# Side-chain choices in a minibinder against ribose/galactose isomerase

The target is a bacterial ribose/galactose isomerase, and the sequence used here may represent one domain of the protein. The binding site spans a helical surface, a neighbouring strand and nearby loops. The binder is an 89-residue miniprotein.

Target sequence: MIYLNMQVVYIGADHRGFNLKEKLKIWLAEEGVKTTDIGNNVYDQTDDYPDFAIKLGESVSRDRSMGILICGSGVGMVAAVNKVKGIRSGLCLSPKETYYGRNDDDMNVLCLSADLIDEDSNREIVKTFLNTPFGSEERYIRRINKIKEYENRT

Starting binder sequence: MKETITLDPKKQKLKLVKPDDSPLVVYNAEPNDEITEFKGLSVFTINFLADKKGKAKYVILNVKDKDGNQLSAIFRAIAEDVFELLAIN

In silico complex, binder last:
């Protein structure tokens, strides 16, 4: 069951993640979860993942919302989106990893691999991402604040 | 009461996006005279999701206004060529 959040959930993908993105949009719509697709809206084998990562990251940071990014391995998406101030993103290949990213690190952008794990596994990861609140313990907040302080100096 | 559209996939110039083994296959279509607008927003791409027999199960209309703001209108098949609106995102 998907925990409903009044926040917008952004979604984006390059050509490698395009099919999974379209399927996730439908599945999330059936679950009553609203998504905003920032691209790509067509399959374009020449597109570049940083264009979607940066656009999504800026939207998530501005709105204090959540986002999902998909490419082949997911590694490049993580690297690109983490350059955006206010973003804490990880590549998640399991629900357990996703739980800790949410609970411990207030991960606000989930990166998925279309190539490394199957669609059902990615759906379980998305469920975990959307249903796990931040744990809000003092040590988690302290660590996040060190990241925020670095972002503000640079 | 949900909104519906009628859209014949056989009248579209469909391009298979990516072959895979999944039960739904994605096709792109360029907008055409059959559907140019939805709720006053211009359709700029159409994606069909079809089963392996080519029967369309979902349609996504990607739409934008004059300012470039983009939405997806997501539809589920309820009969041949008839699709019911699930969401506007």
């Amino acid at each position: 069951m998907i925990y409903l959040n009044m926040q917008v959930v952004y979604i984006g993908a390059d050509h490698r993640g395009f099919n999974l993105k379209e399927k996730l949009k439908i599945w999330l719509a059936e679950e009553g979860v609203k998504t905003t697709d920032i691209g790509n809206n067509v399959y374009d084998q020449t597109d570049d993942y940083p264009d979607f990562a940066i656009k999504l990251g800026e939207s998530v940071s501005r709105d204090r919302s959540m986002g999902i990014l998909i490419c082949g391995s997911g590694v490049g998406m993580v690297a690109a989106v983490n350059k955006v101030k206010g973003i804490r993103s990880g590549l998640c290949l399991s629900p357990k990893e996703t739980y800790y990213g949410r609970n411990d690190d207030d991960m606000n952008v989930l990166c998925l691999s279309a190539d490394l794990i199957d669609e059902d596994s990615n759906r379980e990861i998305v469920k975990t991402f959307l249903n796990t609140p931040f744990g809000s313990e003092e040590r988690y907040i302290r660590r996040i604040n060190k990241i925020k302080e670095y972002e503000n100096r640079t | 009461m949900k909104e519906t559209i009628t859209l014949d996939p056989k009248k579209q110039k469909l391009k298979l996006v990516k072959p895979d083994d999944s039960p739904l296959v994605v096709y792109n279509a360029e907008p055409n005279d059959e559907i140019t607008e939805f709720k006053g927003l211009s359709v700029f791409t159409i994606n069909f999701l079809a089963d392996k027999k080519g029967k369309a199960k979902y349609v996504i209309l990607n739409v934008k206004d004059k300012d470039g703001n983009q939405l997806s209108a997501i539809f589920r098949a309820i009969a041949e060529d008839v699709f019911e609106l699930l969401a506007i995102n």

The helical part of the site runs from target His15 to Glu30, with Glu119 close by. It mixes the hydrophobic Phe18, Ile26 and Ala29 with the polar Asn19 and the charged Glu22, Lys23, Lys25 and Glu30. The site continues through Lys34 and the strand at Thr35 to a loop bearing Asn41, Val42 and Tyr43.

Each step makes one mutation in the incumbent, the best design so far, and is judged against it. All structures and binding effects described here come from computation rather than experiment.

## The target's Asn41 loop and helical face

Step 1 puts glutamine in place of binder Asn28, on the second strand. The asparagine forms a hydrogen bond with the backbone of target Tyr43. The variant is predicted to bind better and becomes the incumbent. Gln28 keeps the bond to Tyr43 and also reaches the backbone of target Asn41, although binder Thr45 loses contact with target Val42. The extra methylene probably lets the same amide group span more of the loop.

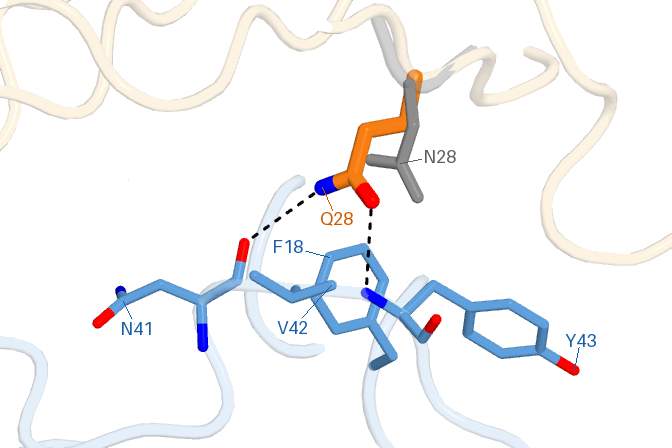
Binder Asn28 (gray) and its glutamine replacement (orange) are shown with target Phe18, Asn41, Val42 and Tyr43 (blue). Dashes in these pictures mark polar contacts in a single prediction; the description keeps to bonds found in a majority of the models.

Step 2 places arginine at binder Leu49, a third-strand residue that lies against target Lys23 and Ile26. The modelled interface deteriorates sharply, and leucine stays. Arg49 retains those neighbours and forms a salt bridge with target Glu119, but it also approaches the positive charge of target Arg123. Among other shifts, the hydrogen bonds from binder Leu24 to target Lys23 and from binder Gln28 to target Asn41 disappear. Repulsion and the cost of fitting a long, charged group beside Ile26 seem to outweigh the salt bridge.

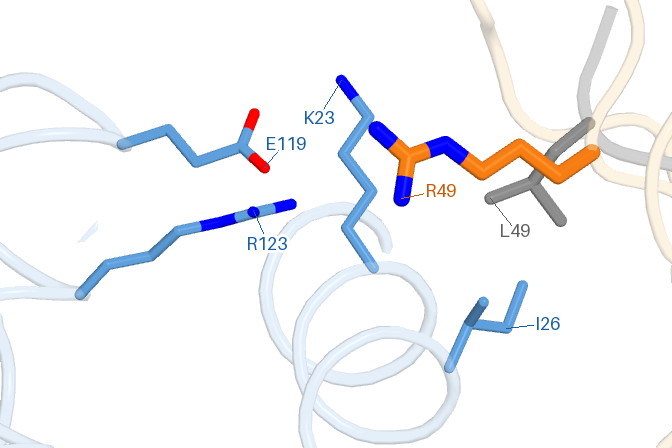
Arginine in place of binder Leu49 is shown with target Lys23, Ile26, Glu119 and Arg123.

In step 3, threonine takes the place of binder Val26, which rests on target Asn19 from the second strand. The mutation is predicted to weaken binding and is not kept. Thr26 hydrogen-bonds to Asn19, but bonds are lost between binder Leu24 and target Lys23 and between binder Asn89 and target Thr35. Threonine is nearly valine's shape, with a hydroxyl for one methyl, so the result suggests that nonpolar packing serves this position better, even opposite a polar residue.

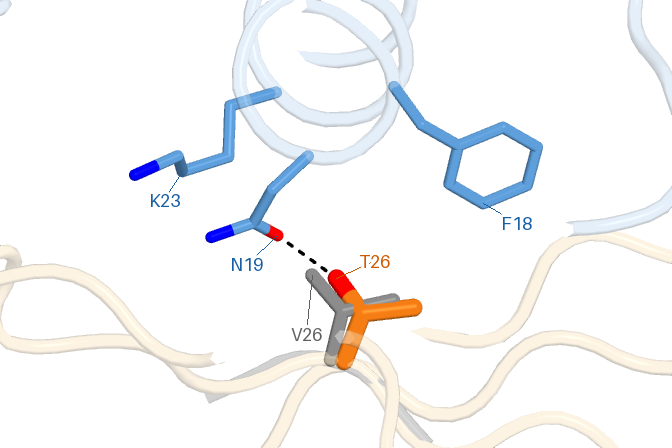
Threonine in place of binder Val26 is shown with target Phe18, Asn19 and Lys23.

Step 4 tests asparagine in place of binder Phe44, whose ring extends from the third strand to lie against target Asn41. The variant is far inferior by the score, so phenylalanine remains. Asn44 makes no lasting contact with the target. Although two asparagines could in principle pair their amides, the small side chain apparently cannot replace the broad surface of the ring.

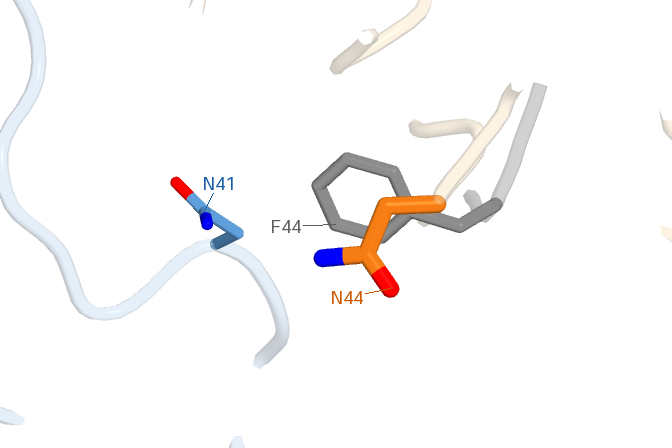
Asparagine in place of binder Phe44 is shown with target Asn41.

## Around the rim of the site

Step 5 introduces lysine in place of binder Leu86, a sixth-strand residue that only grazes target Glu30. The design is predicted to bind worse and is set aside. Despite the opposite charges, Lys86 forms no salt bridge with Glu30, nor any other persistent contact with the target. The contacts explain little here, though leucine may help support the binder's own neighbouring side chains.

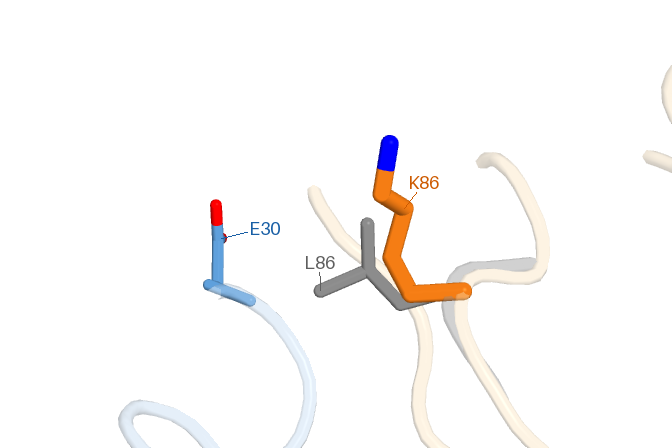
Lysine in place of binder Leu86 is shown with target Glu30.

Step 6 puts leucine in place of Val17, in a binder loop that nestles against the rings of target Phe18 and Tyr43. The modelled interaction gets weaker, and valine is retained. Leu17 touches the same rings. Farther away, binder Ile74 loses contact with target Ile26, while binder Leu86 meets target Ala29. Since both valine and leucine are hydrophobic, shape is the likely cause: the longer side chain may shift how the binder sits on the helix.

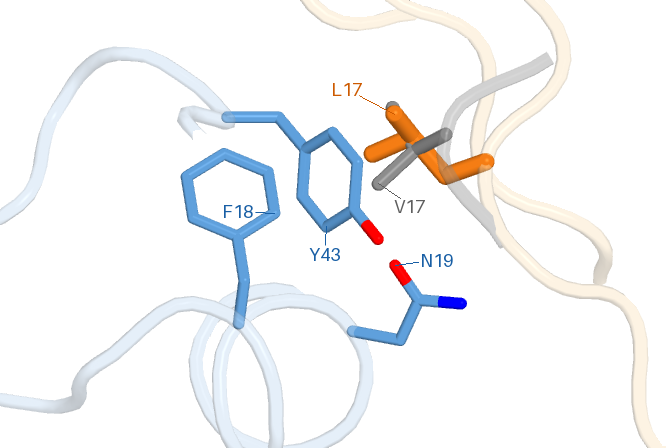
Leucine in place of binder Val17 is shown with target Phe18, Asn19 and Tyr43.

Step 7 substitutes glutamate for Asn89, at the binder's C terminus on the sixth strand. The asparagine lies along target Lys34 and Thr35 and hydrogen-bonds to the threonine. The variant is inferior by the score and is dropped. Glu89 preserves these contacts and adds a bond to the Thr35 backbone, so the contacts alone do not account for the result. One possibility is that removing water from a carboxylate costs more than the added bond returns.

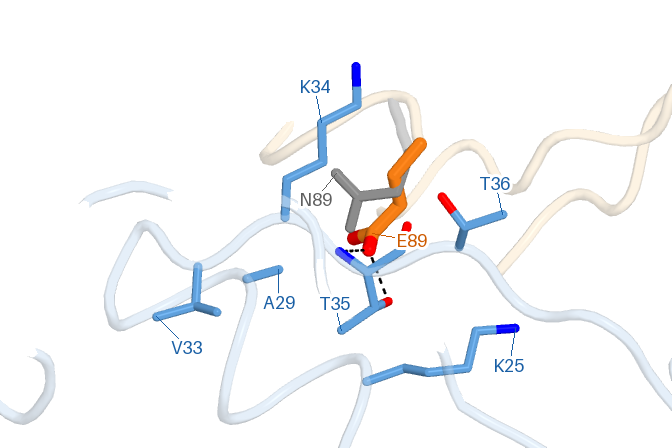
Glutamate in place of binder Asn89 is shown with target Lys25, Ala29 and Val33 through Thr36.

Step 8 returns to binder Leu86 and its glancing contact with target Glu30, this time with alanine. The mutation is predicted to weaken binding greatly, and leucine stays. Ala86 has no stable contact with the target. Binder Tyr58 also loses its packing against target Glu30, as does binder Ile74 against target Lys25 and Ala29. Leu86 thus appears to brace the residues that meet the helix. Lysine's long chain could supply some of that support, which would explain its milder penalty.

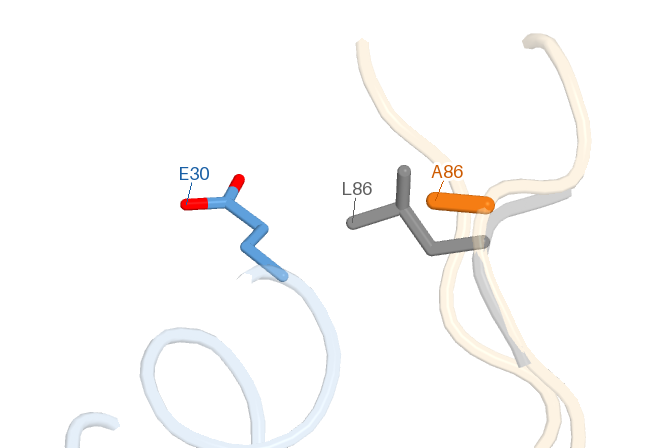
Alanine in place of binder Leu86 is shown with target Glu30.

## The strands facing target Asn41 and Asn19

Step 9 puts lysine in place of binder Gln70, on the fifth strand, where it just brushes target Asn41. The modelled interface improves, and Lys70 joins Gln28 in the incumbent. The lysine has only the same marginal contact with Asn41, so no new interaction explains the gain. Longer-range attraction to acidic target residues is possible, but remains a conjecture.

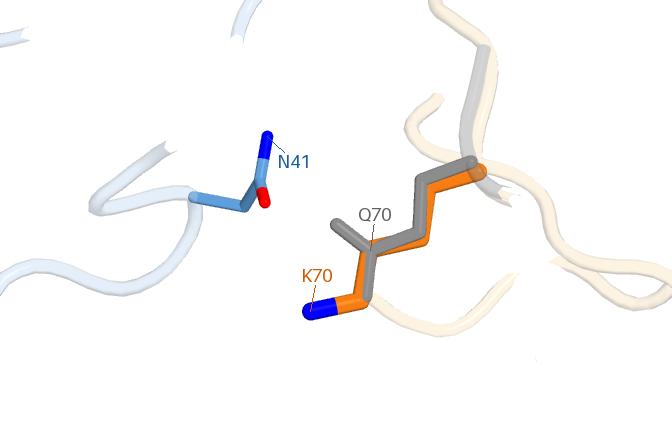
Lysine in place of binder Gln70 is shown with target Asn41.

Step 10 tries leucine in place of binder Gln28, whose amide bonds to the backbone of target Asn41 and Tyr43. The variant is predicted to bind worse, so glutamine is kept. Leu28 settles against target Phe18 and Tyr43 but cannot make the amide's bonds, and the backbone bond from binder Val17 to Tyr43 is also lost. Hydrophobic contact seems a poor exchange for satisfying the loop's polar backbone.

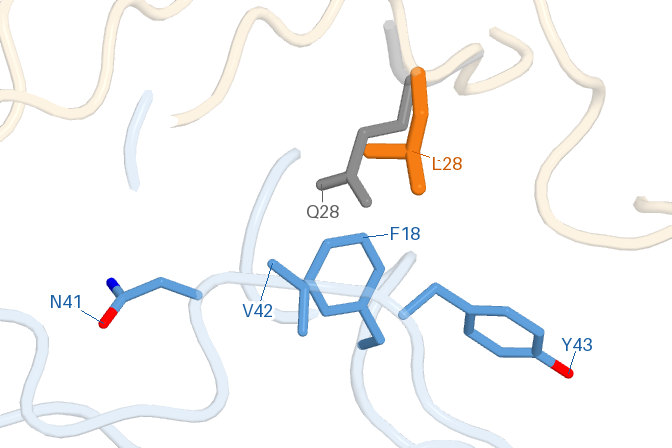
Leucine in place of binder Gln28 is shown with target Phe18, Asn41, Val42 and Tyr43.

In step 11, isoleucine replaces binder Val26, the neighbour of target Asn19. Predicted binding is essentially unchanged, and the incumbent stands. Ile26 reaches target Glu22 as well as Asn19. Elsewhere, gains such as binder Lys18 against target Tyr43 accompany losses such as the bond from binder Gln28 to target Asn41, and these may cancel. Taken with the threonine variant, this suggests that nonpolar character matters more here than a small difference in size.

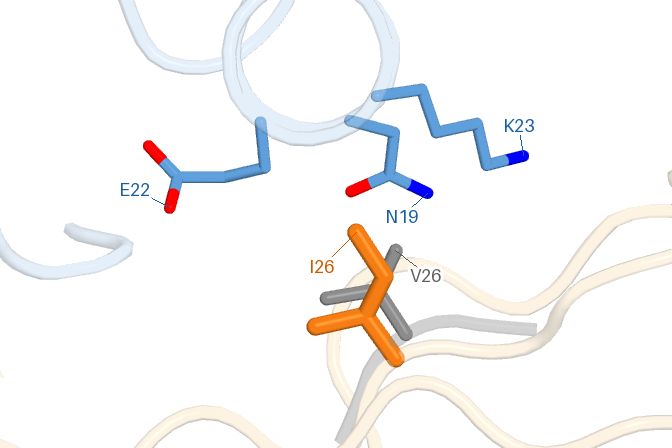
Isoleucine in place of binder Val26 is shown with target Asn19, Glu22 and Lys23.

## The binder's loops and second strand

Step 12 puts glutamate in place of binder Asp33, a loop residue with no regular partner on the target. The two designs are about level by the score, and aspartate remains. Glu33 likewise stays clear of the target, and the backbone bond from binder Val17 to target Tyr43 drops out without evident cost. A mutation that preserves charge away from the interface probably has little to act on.

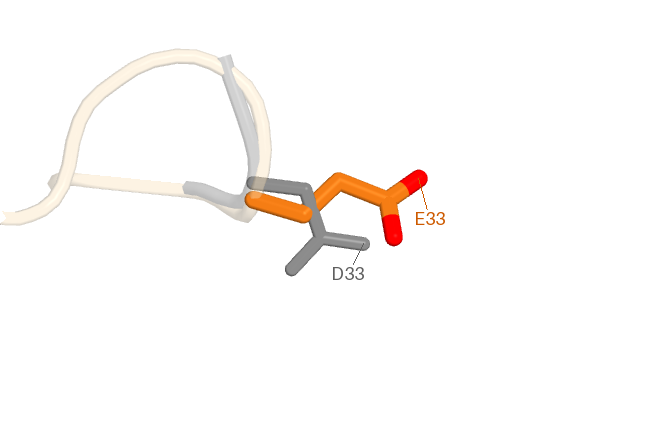
Glutamate in place of binder Asp33 is shown, with no target residue near enough to draw.

Step 13 tests asparagine in place of binder Leu24, a loop residue that hydrogen-bonds through its backbone to target Lys23. The modelled interface deteriorates, and the mutation is discarded. Asn24 makes the same backbone bond, which leaves the loss unexplained by contacts. The leucine side chain may help hold the loop in shape from within the binder.

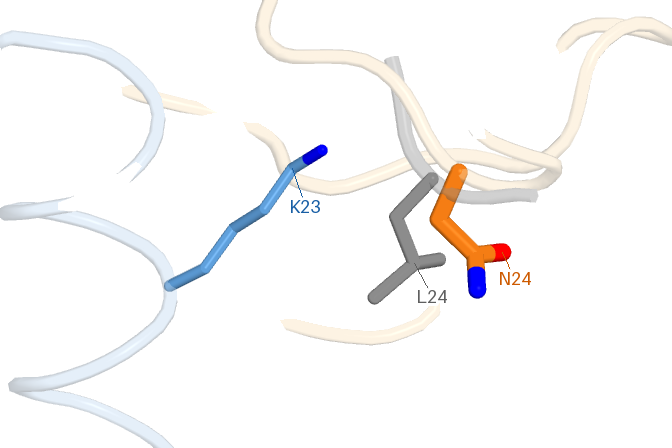
Asparagine in place of binder Leu24 is shown with target Lys23.

Step 14 puts glycine in place of binder Ser22, which lies in the same loop and also hydrogen-bonds to target Lys23. The modelled interaction gets stronger, and Gly22 is carried forward. Glycine gives up that bond and only skims target Lys23 and Glu119. Binder Lys18 gains a bond to the backbone of target His15, and binder Phe44 now reaches target Val42, while the backbone bonds from binder Val17 to target Tyr43 and from Lys18 to target Asn19 are lost. Glycine's conformational freedom may allow the loop to settle into a better overall fit.

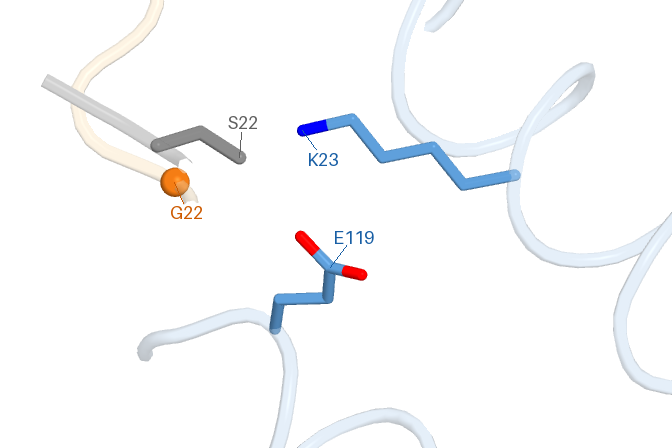
Glycine in place of binder Ser22 is shown with target Lys23 and Glu119.

Step 15 introduces tryptophan in place of binder Gln28, the partner of the target backbone at Asn41 and Tyr43. The design is predicted to bind far worse, and glutamine stays. Trp28 loses those bonds and makes only faint contact with Tyr43. Binder Lys70 gains a bond to target Asn41, but binder Lys18, Phe44 and Ile60 lose contacts with target His15, Val42 and Glu22, respectively. The indole is probably too bulky for a position that suits a slender amide.

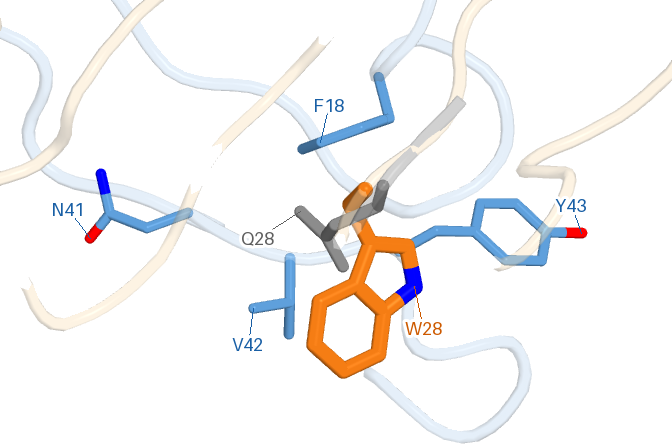
Tryptophan in place of binder Gln28 is shown with target Phe18, Asn41, Val42 and Tyr43.

Step 16 reverses a charge, with aspartate in place of binder Lys39, a loop residue that does not consistently touch the target. The modelled interaction is about as strong as before, so the incumbent is unchanged. Asp39 finds no target partner either, and the bond from binder Gln28 to target Asn41 lapses. The position is probably too remote for its charge to matter much.

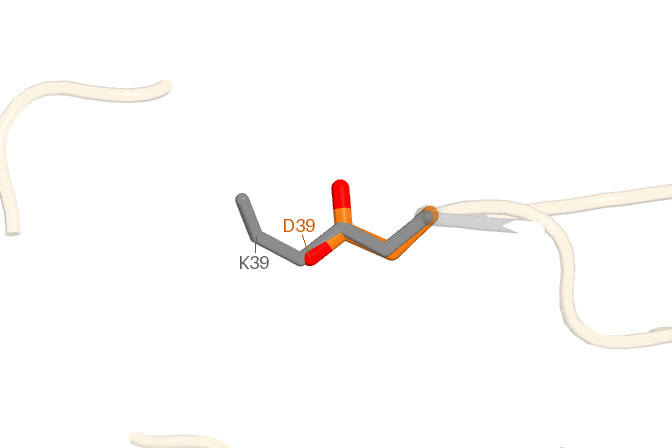
Aspartate in place of binder Lys39 is shown, with no target residue near enough to draw.

## The interface as a whole

The best design of the series carries glutamine in place of Asn28, lysine in place of Gln70 and glycine in place of Ser22. It is far superior to the starting design by the score, and its interface is predicted with confidence.

Final binder sequence: MKETITLDPKKQKLKLVKPDDGPLVVYQAEPNDEITEFKGLSVFTINFLADKKGKAKYVILNVKDKDGNKLSAIFRAIAEDVFELLAIN

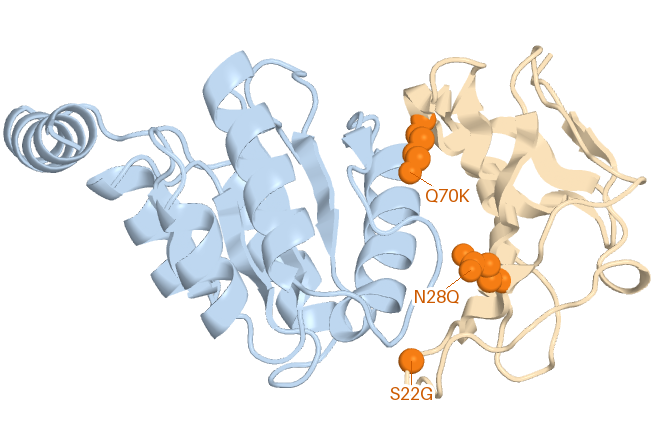
The final complex is shown with the target in pale blue, the binder in pale orange and the side chains that differ from the start as orange spheres.

Along the target helix, the predictions favor a hydrophobic centre bordered by polar partners. Binder Leu49, Tyr58, Ile60 and Ile74 surround target Ile26, apparently supported by Leu86. Around them, binder Asp20 and Arg76 form salt bridges with target Lys23 and Glu30, while binder Asn47 and Ser72 hydrogen-bond to target Glu22 and Lys25. Opposite target Asn19, binder position 26 suits valine or isoleucine.

At the target's Asn41 loop, the predictions favor binder Gln28 to reach the backbone, the ring of Phe44 to cover target Asn41 and Val42, and a compact Val17 beside target Phe18 and Tyr43. Toward the binder's edges, they prefer Gly22, Leu24, Lys70 and the neutral side chain of Asn89, for less certain reasons.

The binder mutations they argue against are arginine at position 49, small polar groups at 26 or 44, hydrophobic or bulky groups at 28, and lysine or alanine at 86. An added hydrogen bond or salt bridge does not by itself improve predicted binding, so each side chain is best judged by its effect on the whole modelled interface.